Q: The target is the S-adenosylmethionine decarboxylase proenzyme from bacteria, and the binder is a minibinder of 72 residues. What is this target, and where does the binder sit on it?
Target: MKALGRQILVEYYDCDADVINDVAQIENILLSATRAAKASIISHNFHKFSPHGVSGTIVIAESHVAIHTWPEYNYAAVDIFTCGETIDPWVIQEYIKDAFLSKNISSIEMKRGLFKVAPGEELLFKPKDAGKVNILN
Starting binder: EEIHEFIFTLPDGIRVRKIEYDEDKNTVTVYVYDPDDPDGDELVFVTIKREGVKVKFRVEEDGNRVRIYIII

Predicted complex (target, then binder):
């Protein structure tokens, strides 16, 4: 049995409200965190809501990073999804923790894309050739 | 007390093997396996980590559903 990827859902409590209400800071923090994990960034989009709050996404070669902030509650919700074994999503989680000055955090890591694979076979997050993966039910 | 609940549904044919608590890391980890290949490798399915406060974990299993409570 194997998995396609790892996803961390992170609850950042007691965040600095000025940091998490600033779309430019949020964009810089998330892009920097993603680069610190050595992920390959494809695209990104960040939006400031009125009167407060920021939402954003970063598409990486193997998945994504997403955020929504509630500065009025000193809270941010972050989604970090990485495929394969080469990117450690906890590097991103720790970077963001330090940048948001959050010391009150709840994190869930879940394996995604669970499949029963035939003995000796691999589960590839990106197929090298068409039709190589055998999925067992 | 504050109680946070997480609910997971396992795919058909995958079962919980064990649940590990680590008080030093403040984590709970759910391991799963294929009952049709019981000597095969187990997989870490979920790890929940709480930082900044001491918590108690409680886990309930009901069929293919796993409920994890964080009690602060």

A: It is the precursor of an enzyme that helps cells make polyamines, and the sequence shown may be one domain of it. The site centers on a target strand running from N104 to K111. Beside it lie a helix with W90, Q93, E94 and K97, and loops that include M1, K2, L114 and K116. The surface is mixed: greasy at I105, I108, M110 and L114, positively charged at several lysines.

Q: How does the starting binder hold on?

A: Its fourth strand, L43 to E51, runs along that target strand, with backbone pairing from F45, T47, K49 and E51. F6, F8 and I48 cover the target's I108, while D34 and D36 form salt bridges with its K116. At the far end, R50 and E51 reach polar and charged target residues.

Q: How is each candidate judged?

A: By computation alone: the structures are modelled, and each verdict rests on an interface score from a structure prediction model, not on a lab assay. Each candidate is compared with the working design, the best so far, which at first is the starting binder.

Q: The first candidate is V44→P, in strand 4. Does it weaken binding?

A: No, it is predicted to strengthen it, by a large margin, so P44 joins the working design. V44 makes a backbone H-bond to the target's K111, and P44 keeps it. Nearby, the binder's E51 now also rests against the target's I105. Proline is stiffer than valine, which may steady this stretch, but the contacts alone don't account for so large a gain.

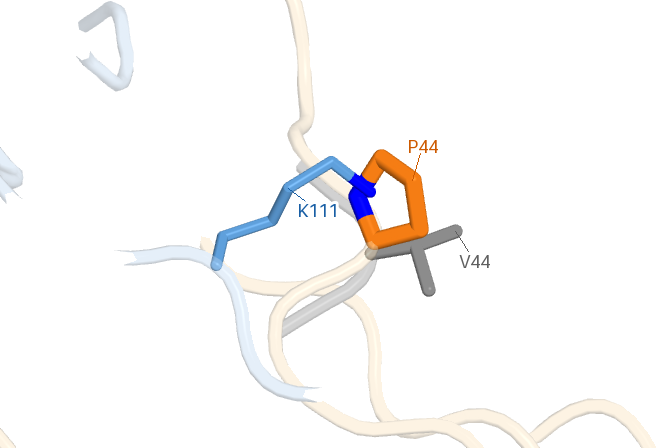
V44→P on the binder, with the old side chain in gray, the new one in orange and the target's K111 in blue. Only one of the repeated predictions is pictured each time, with dashes for its possible hydrogen bonds; the description keeps to bonds found in a majority of the models.

Q: Next come three mutations together: K25→E + R65→E + V66→I. Up, down, or flat: binding after the change?

A: Up, by the prediction, and all three are carried forward. None of these positions has a steady contact with the target, before or after. Two positive charges become negative, which may suit a target surface with so many lysines. That is only an inference, and nothing here separates the three mutations.

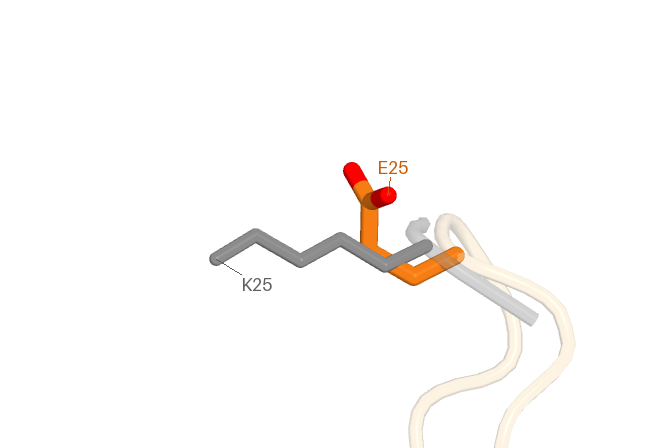
K25→E on the binder, with no target residue close enough to be drawn.

Q: True or false: E51→Q, at the end of strand 4, strengthens binding to the target.

A: False; predicted binding is essentially unchanged, and the working design keeps E51. That glutamate H-bonds to the target's Q93 and forms a salt bridge with K97, but it also sits near E94, a like charge. Q51 gives up the salt bridge and H-bonds to both Q93 and E94, keeping its backbone pairing and side-chain contact with I105. The binder's R50 loses its own contact with I105's side chain. Losing an attraction and a repulsion together may roughly cancel out.

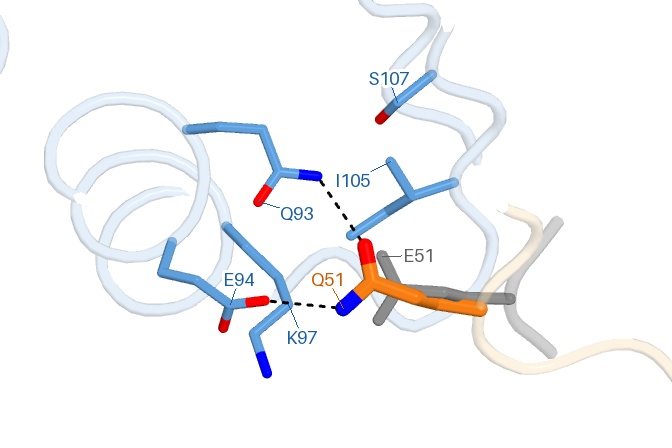
E51→Q on the binder, near the target's Q93, E94, K97, I105 and S107.

Q: True or false: with Y33→F, in strand 3, the binder no longer binds the target as well as the working design.

A: False; it is predicted to bind just as well, though no better, so Y33 stays. Y33 only grazes the target's M1, and F33 does the same. The mutation removes a hydroxyl that has no listed partner on the target, so a flat result is unsurprising.

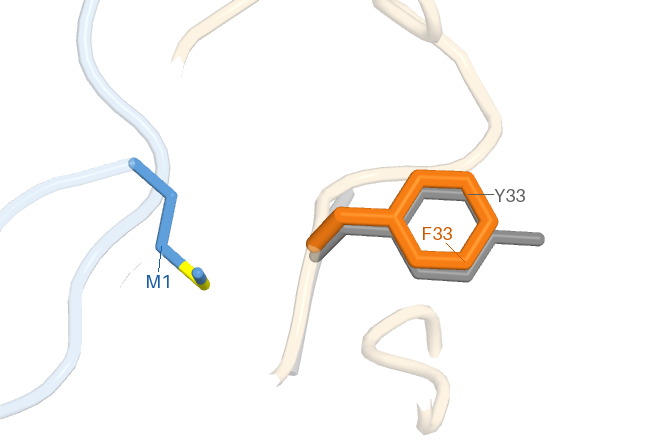
Y33→F on the binder, beside the target's M1.

Q: Now two loop mutations, I14→V + D36→Y. What is the verdict?

A: Neutral, as predicted, and neither is kept. I14 sits against the target's M1 and L114; the smaller V14 reaches only M1. D36 has a salt bridge with the target's K116, and Y36 has no steady contact at all. The binder's D34 still pairs with K116, which may cushion that loss.

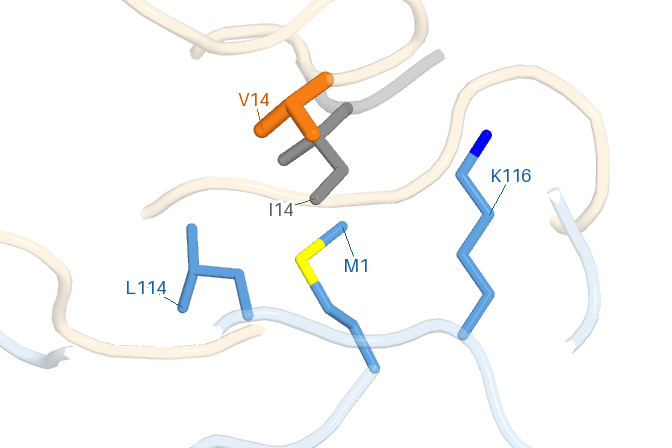
I14→V on the binder, near the target's M1, L114 and K116.

Q: Back to strand 4 with E51→D. Real talk, is it bad news for binding?

A: Yes, predicted binding suffers, and E51 stays. D51 keeps only the backbone pairing with the target's I105. The H-bond to Q93, the salt bridge with K97 and the side-chain contact with I105 all disappear. Aspartate carries the same charge as glutamate but is shorter, so it probably can't reach those partners.

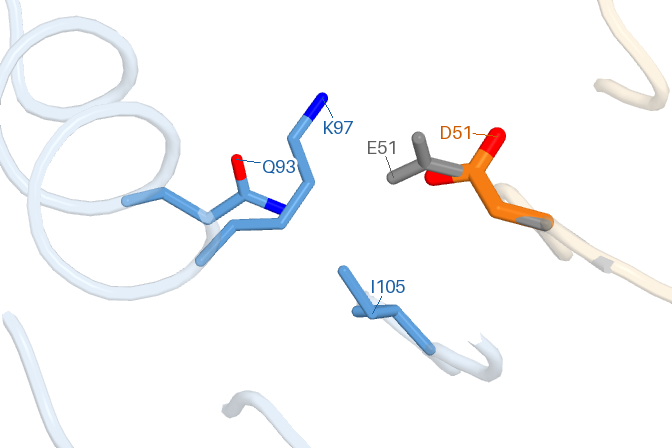
E51→D on the binder, near the target's Q93, K97 and I105.

Q: Next is I14→V + K49→Q + R50→E, one loop mutation and two in strand 4. Does this weaken binding?

A: Yes, and the predicted loss is large, so the working design stands. V14 again keeps M1 but loses L114. Q49 keeps its backbone pairing with the target's S107 but no longer lies against W90. R50 H-bonds to N104 and to the backbone of I105, and touches I105 and S106; E50 is left with S106 alone. The binder's V32 and L43 also come away from M1, and E51 loses its H-bond to Q93. With three mutations at once, the blame can't be assigned, though a negative charge at 50 is a plausible contributor.

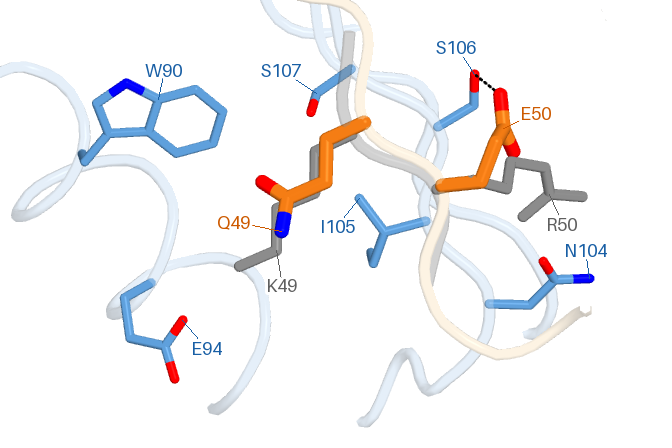
K49→Q and R50→E on the binder, near the target's W90, E94, N104, I105, S106 and S107.

Q: Then F6→H, in strand 1, + T29→S, in strand 3. Up, down, or flat: what happens to binding?

A: Up, as predicted, and both join the working design. F6 lies against the target's I108, and H6, still aromatic but more polar, does too. Residue 29 has no steady target contact either way. Elsewhere, F8 touches I108, I14 reaches K116 and L43 reaches L114, while R50 gives up both of its contacts with I105. The gain can't be credited to either mutation alone, and the contacts only partly explain it.

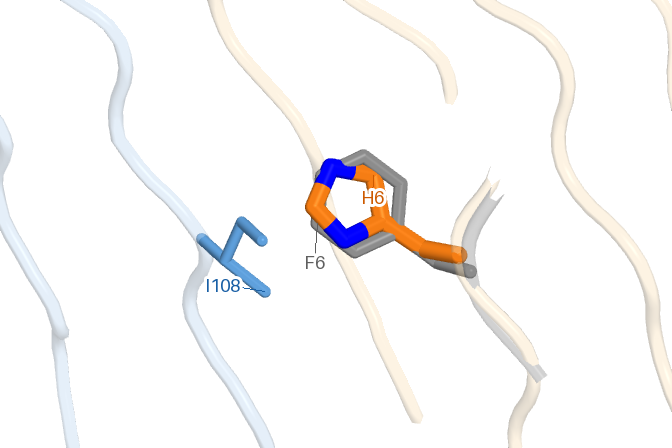
F6→H on the binder, against the target's I108.

Q: True or false: E51→L strengthens binding to the target.

A: False; predicted binding gets much weaker, and E51 remains. L51 keeps the backbone pairing and the greasy contact with the target's I105, and the binder's R50 even regains an H-bond to I105's backbone. What goes is the H-bond to Q93 and the salt bridge with K97. Leucine is nonpolar and can't replace either, which probably matters beside such polar neighbors.

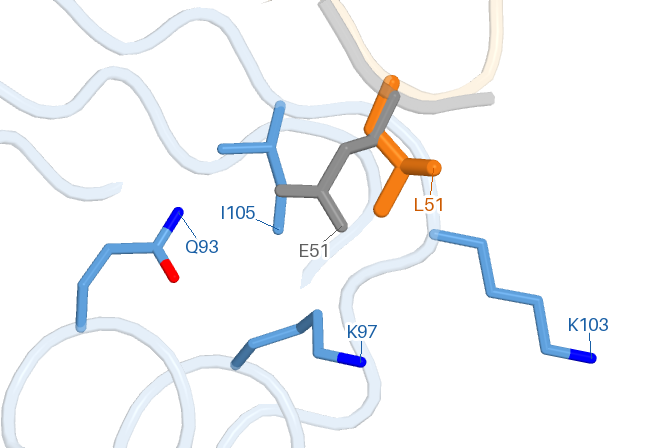
E51→L on the binder, near the target's Q93, K97, K103 and I105.

Q: One position back is R50→I. True or false: with it, the binder no longer binds the target as well as the working design.

A: True, it is predicted to bind less well, so R50 stays. In the working design R50 H-bonds to the target's N104 and lies against S106. I50 keeps the contact with S106 but loses the H-bond. A greasy side chain has nothing to offer a polar partner like N104, which is a likely reason for the drop.

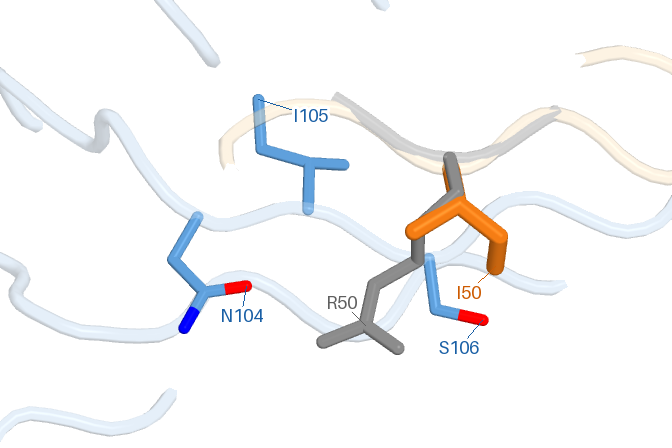
R50→I on the binder, near the target's N104, I105 and S106.

Q: Verdict on D34→Y + T47→K + G52→W, which pairs two loop positions with one in strand 4?

A: Detrimental, with a large predicted loss, and none is kept. Before the change, D34 forms a salt bridge with the target's K116, T47 pairs with E109 through the backbone, and G52 just grazes K103. Afterward the model can't place the binder reliably, so there are no new contacts to interpret. Y34 does surrender a negative charge that suits K116, but how much each mutation contributes is unknown.

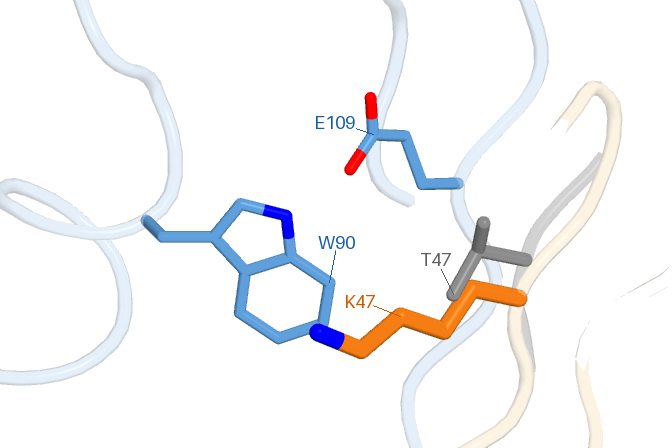
T47→K on the binder, near the target's W90 and E109.

Q: What about V53→E, in the loop after strand 4? Real talk, is it bad news for binding?

A: Yes, binding is predicted to suffer, and V53 stays. The direct contact hardly differs: both side chains only brush the target's N104. Farther away, the binder's I14 loses its contact with K116. E53 adds a negative charge at the edge of the site, but the contacts don't show why that should hurt.

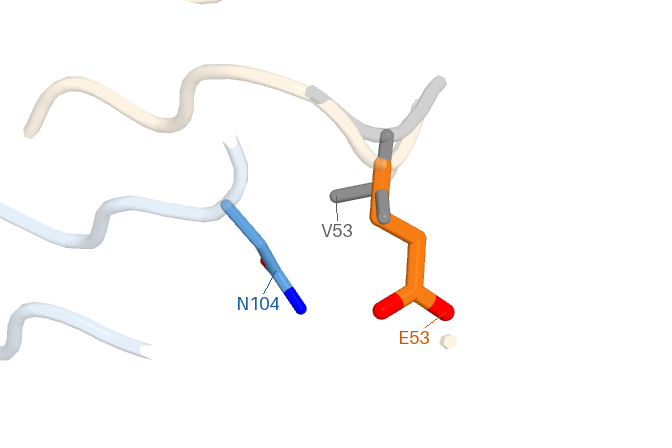
V53→E on the binder, beside the target's N104.

Q: Now I19→T, in strand 2. Does it weaken binding?

A: No, predicted binding looks unaffected, and the working design keeps I19. Neither side chain has a steady contact with the target. The swap trades a greasy residue for a more polar one away from the interface, so there is little for the target to notice.

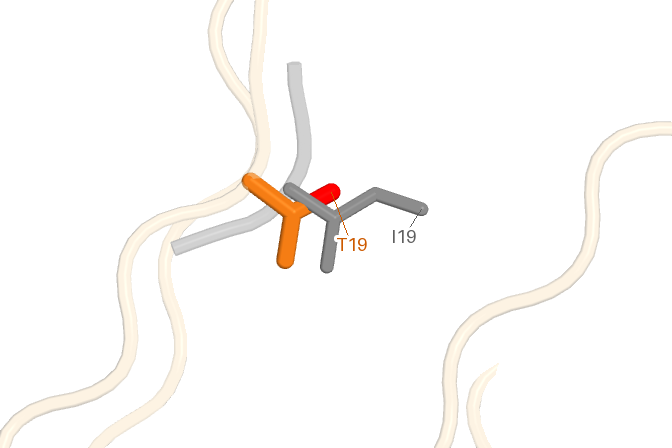
I19→T on the binder, with no target residue close enough to be drawn.

Q: Position 50 again, this time R50→K. Up, down, or flat?

A: Flat, by the prediction, so R50 is retained. K50 trades the H-bond to the target's N104 for one to S106, and it still lies against S106. Lysine, like arginine, is long and positively charged, which may be why it serves about as well where isoleucine does not.

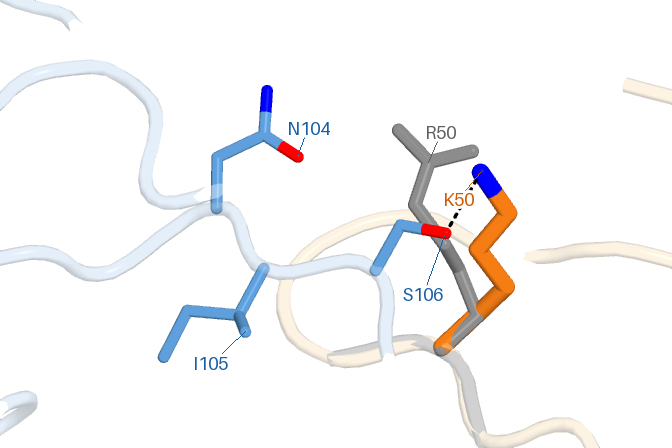
R50→K on the binder, near the target's N104, I105 and S106.

Q: True or false: the triple mutation H6→L + P44→F + E51→K strengthens binding to the target.

A: False; predicted binding gets much weaker, and all three are dropped. In the working design H6 covers the target's I108, P44 makes a backbone H-bond to K111, and E51 holds Q93, K97 and I105. With the mutations, the binder has no dependable placement, so its new contacts can't be read. K51 would put a positive charge where E51 meets the positive K97, a likely problem, but the three effects can't be separated.

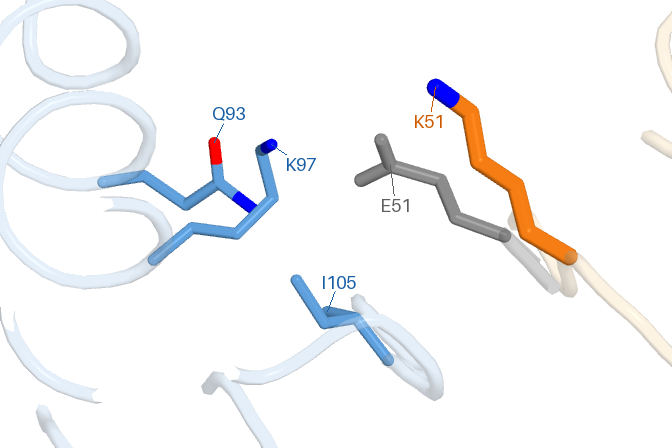
E51→K on the binder, near the target's Q93, K97 and I105.

Q: Two neighbors in strand 4 change next: I48→E + K49→S. True or false: the binder no longer binds as well as the working design.

A: True, it is predicted to bind less well, and neither is kept. E48 still touches the target's I108, as I48 does. S49 keeps the backbone pairing with S107 but loses W90, probably because serine is too short to reach it. The binder's E51 also loses its H-bond to Q93. The mutations come as a pair, so their shares of the loss are unknown.

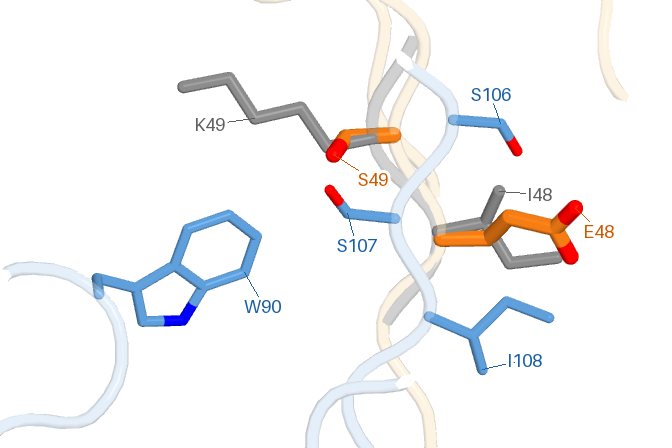
I48→E and K49→S on the binder, near the target's W90, S106, S107 and I108.

Q: Verdict on G13→Y + L43→D + R50→H?

A: Detrimental, as predicted, so the working design is unchanged. Y13 gains ground, touching the target's F115 and K116 and H-bonding to the backbone of both. H50 swaps N104 for an H-bond to S106. But L43 lies against M1, K2, K111 and L114, and D43 merely grazes K111. The binder's I14 and D34 also lose contact with K116's side chain, and P44 loses its backbone H-bond to K111. Giving up the greasy leucine may outweigh what tyrosine adds, though the three aren't isolated.

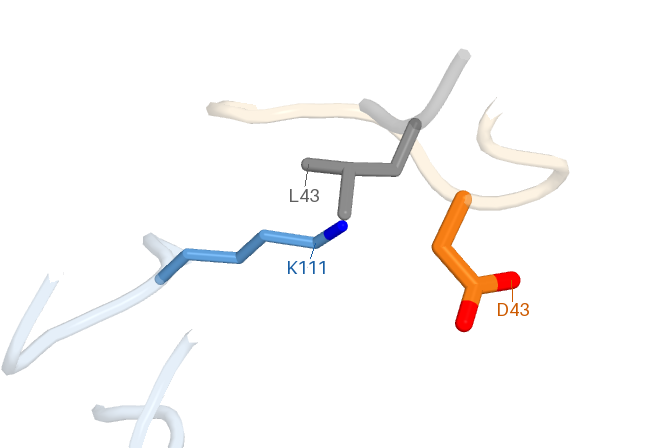
L43→D on the binder, with the old binder laid onto the new pose, near the target's K111.

Q: Real talk, is F45→Y, in the middle of the strand 4 contact, bad news for binding?

A: No, it's neutral news: predicted binding holds level, and F45 stays. Y45 keeps every listed contact, lying against the target's M110 and L114 and pairing with K111 through the backbone. Both residues are aromatic and similar in size, so the added hydroxyl seems to be tolerated without helping.

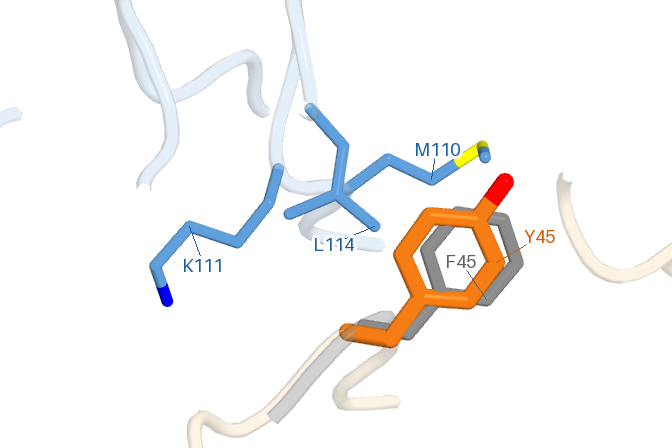
F45→Y on the binder, near the target's M110, K111 and L114.

Q: And I48→R, in strand 4, + G52→E, in the loop beyond it. Does this weaken binding?

A: Yes, with a large predicted loss, so both are rejected. I48 lies against the target's I108; R48 loses it and only skims S106 and S107. E52 grazes K103 just as G52 does. The binder's E51 also loses its side-chain contact with I105. A charged side chain is a poor match for greasy I108, which probably contributes, but G52→E isn't tested alone.

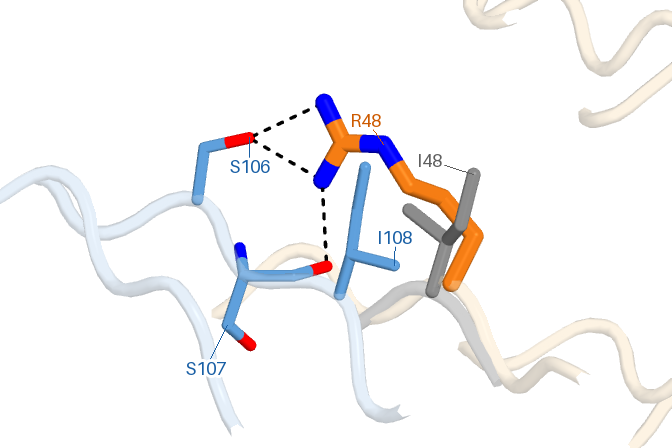
I48→R on the binder, near the target's S106, S107 and I108.

Q: Which design is the best overall, then?

A: The working design that already carries V44→P, K25→E, R65→E, V66→I, F6→H and T29→S. It is predicted to be far better than the starting binder, with a confidently modelled interface, though whether it really binds is unknown.
Final binder: EEIHEHIFTLPDGIRVRKIEYDEDENTVSVYVYDPDDPDGDELPFVTIKREGVKVKFRVEEDGNEIRIYIII

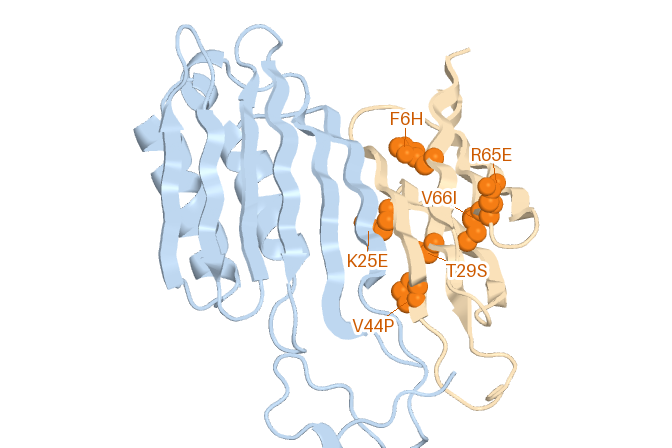
The whole final complex, with the target in pale blue, the binder in pale orange and the side chains that differ from the start as orange spheres.

Q: What does this target want from a binder?

A: The predictions favor a strand laid along the target's N104 to K111, with its backbone pairing intact and side chains matched to what lies opposite.

At position 51 they favor a polar side chain long enough to reach Q93: glutamate and glutamine score alike, aspartate does worse and leucine much worse. Lysine appears only in a failed triple. At 50 they favor a long positive residue, arginine or lysine, over isoleucine; glutamate and histidine appear only in losing combinations.

Position 48 seems to call for a greasy residue against I108, and 49 for one that can lie along W90, but both lessons come from grouped mutations. The same doubt applies to a greasy residue at 43. At 45, either phenylalanine or tyrosine serves. Proline at 44 is the clearest single gain, even if its contacts don't explain it.

Near K116, acids at 34 and 36 make sensible partners, though losing the one at 36 is tolerated alongside I14→V. Histidine at 6 comes with a gain shared with T29→S. Away from the contacts, position 19 tolerates change, while the trio at 25, 65 and 66 shows that distant mutations can still matter.

What to avoid, then, is a short or greasy side chain at 51, a greasy one at 50, glutamate at 53 and, more tentatively, charge facing I108.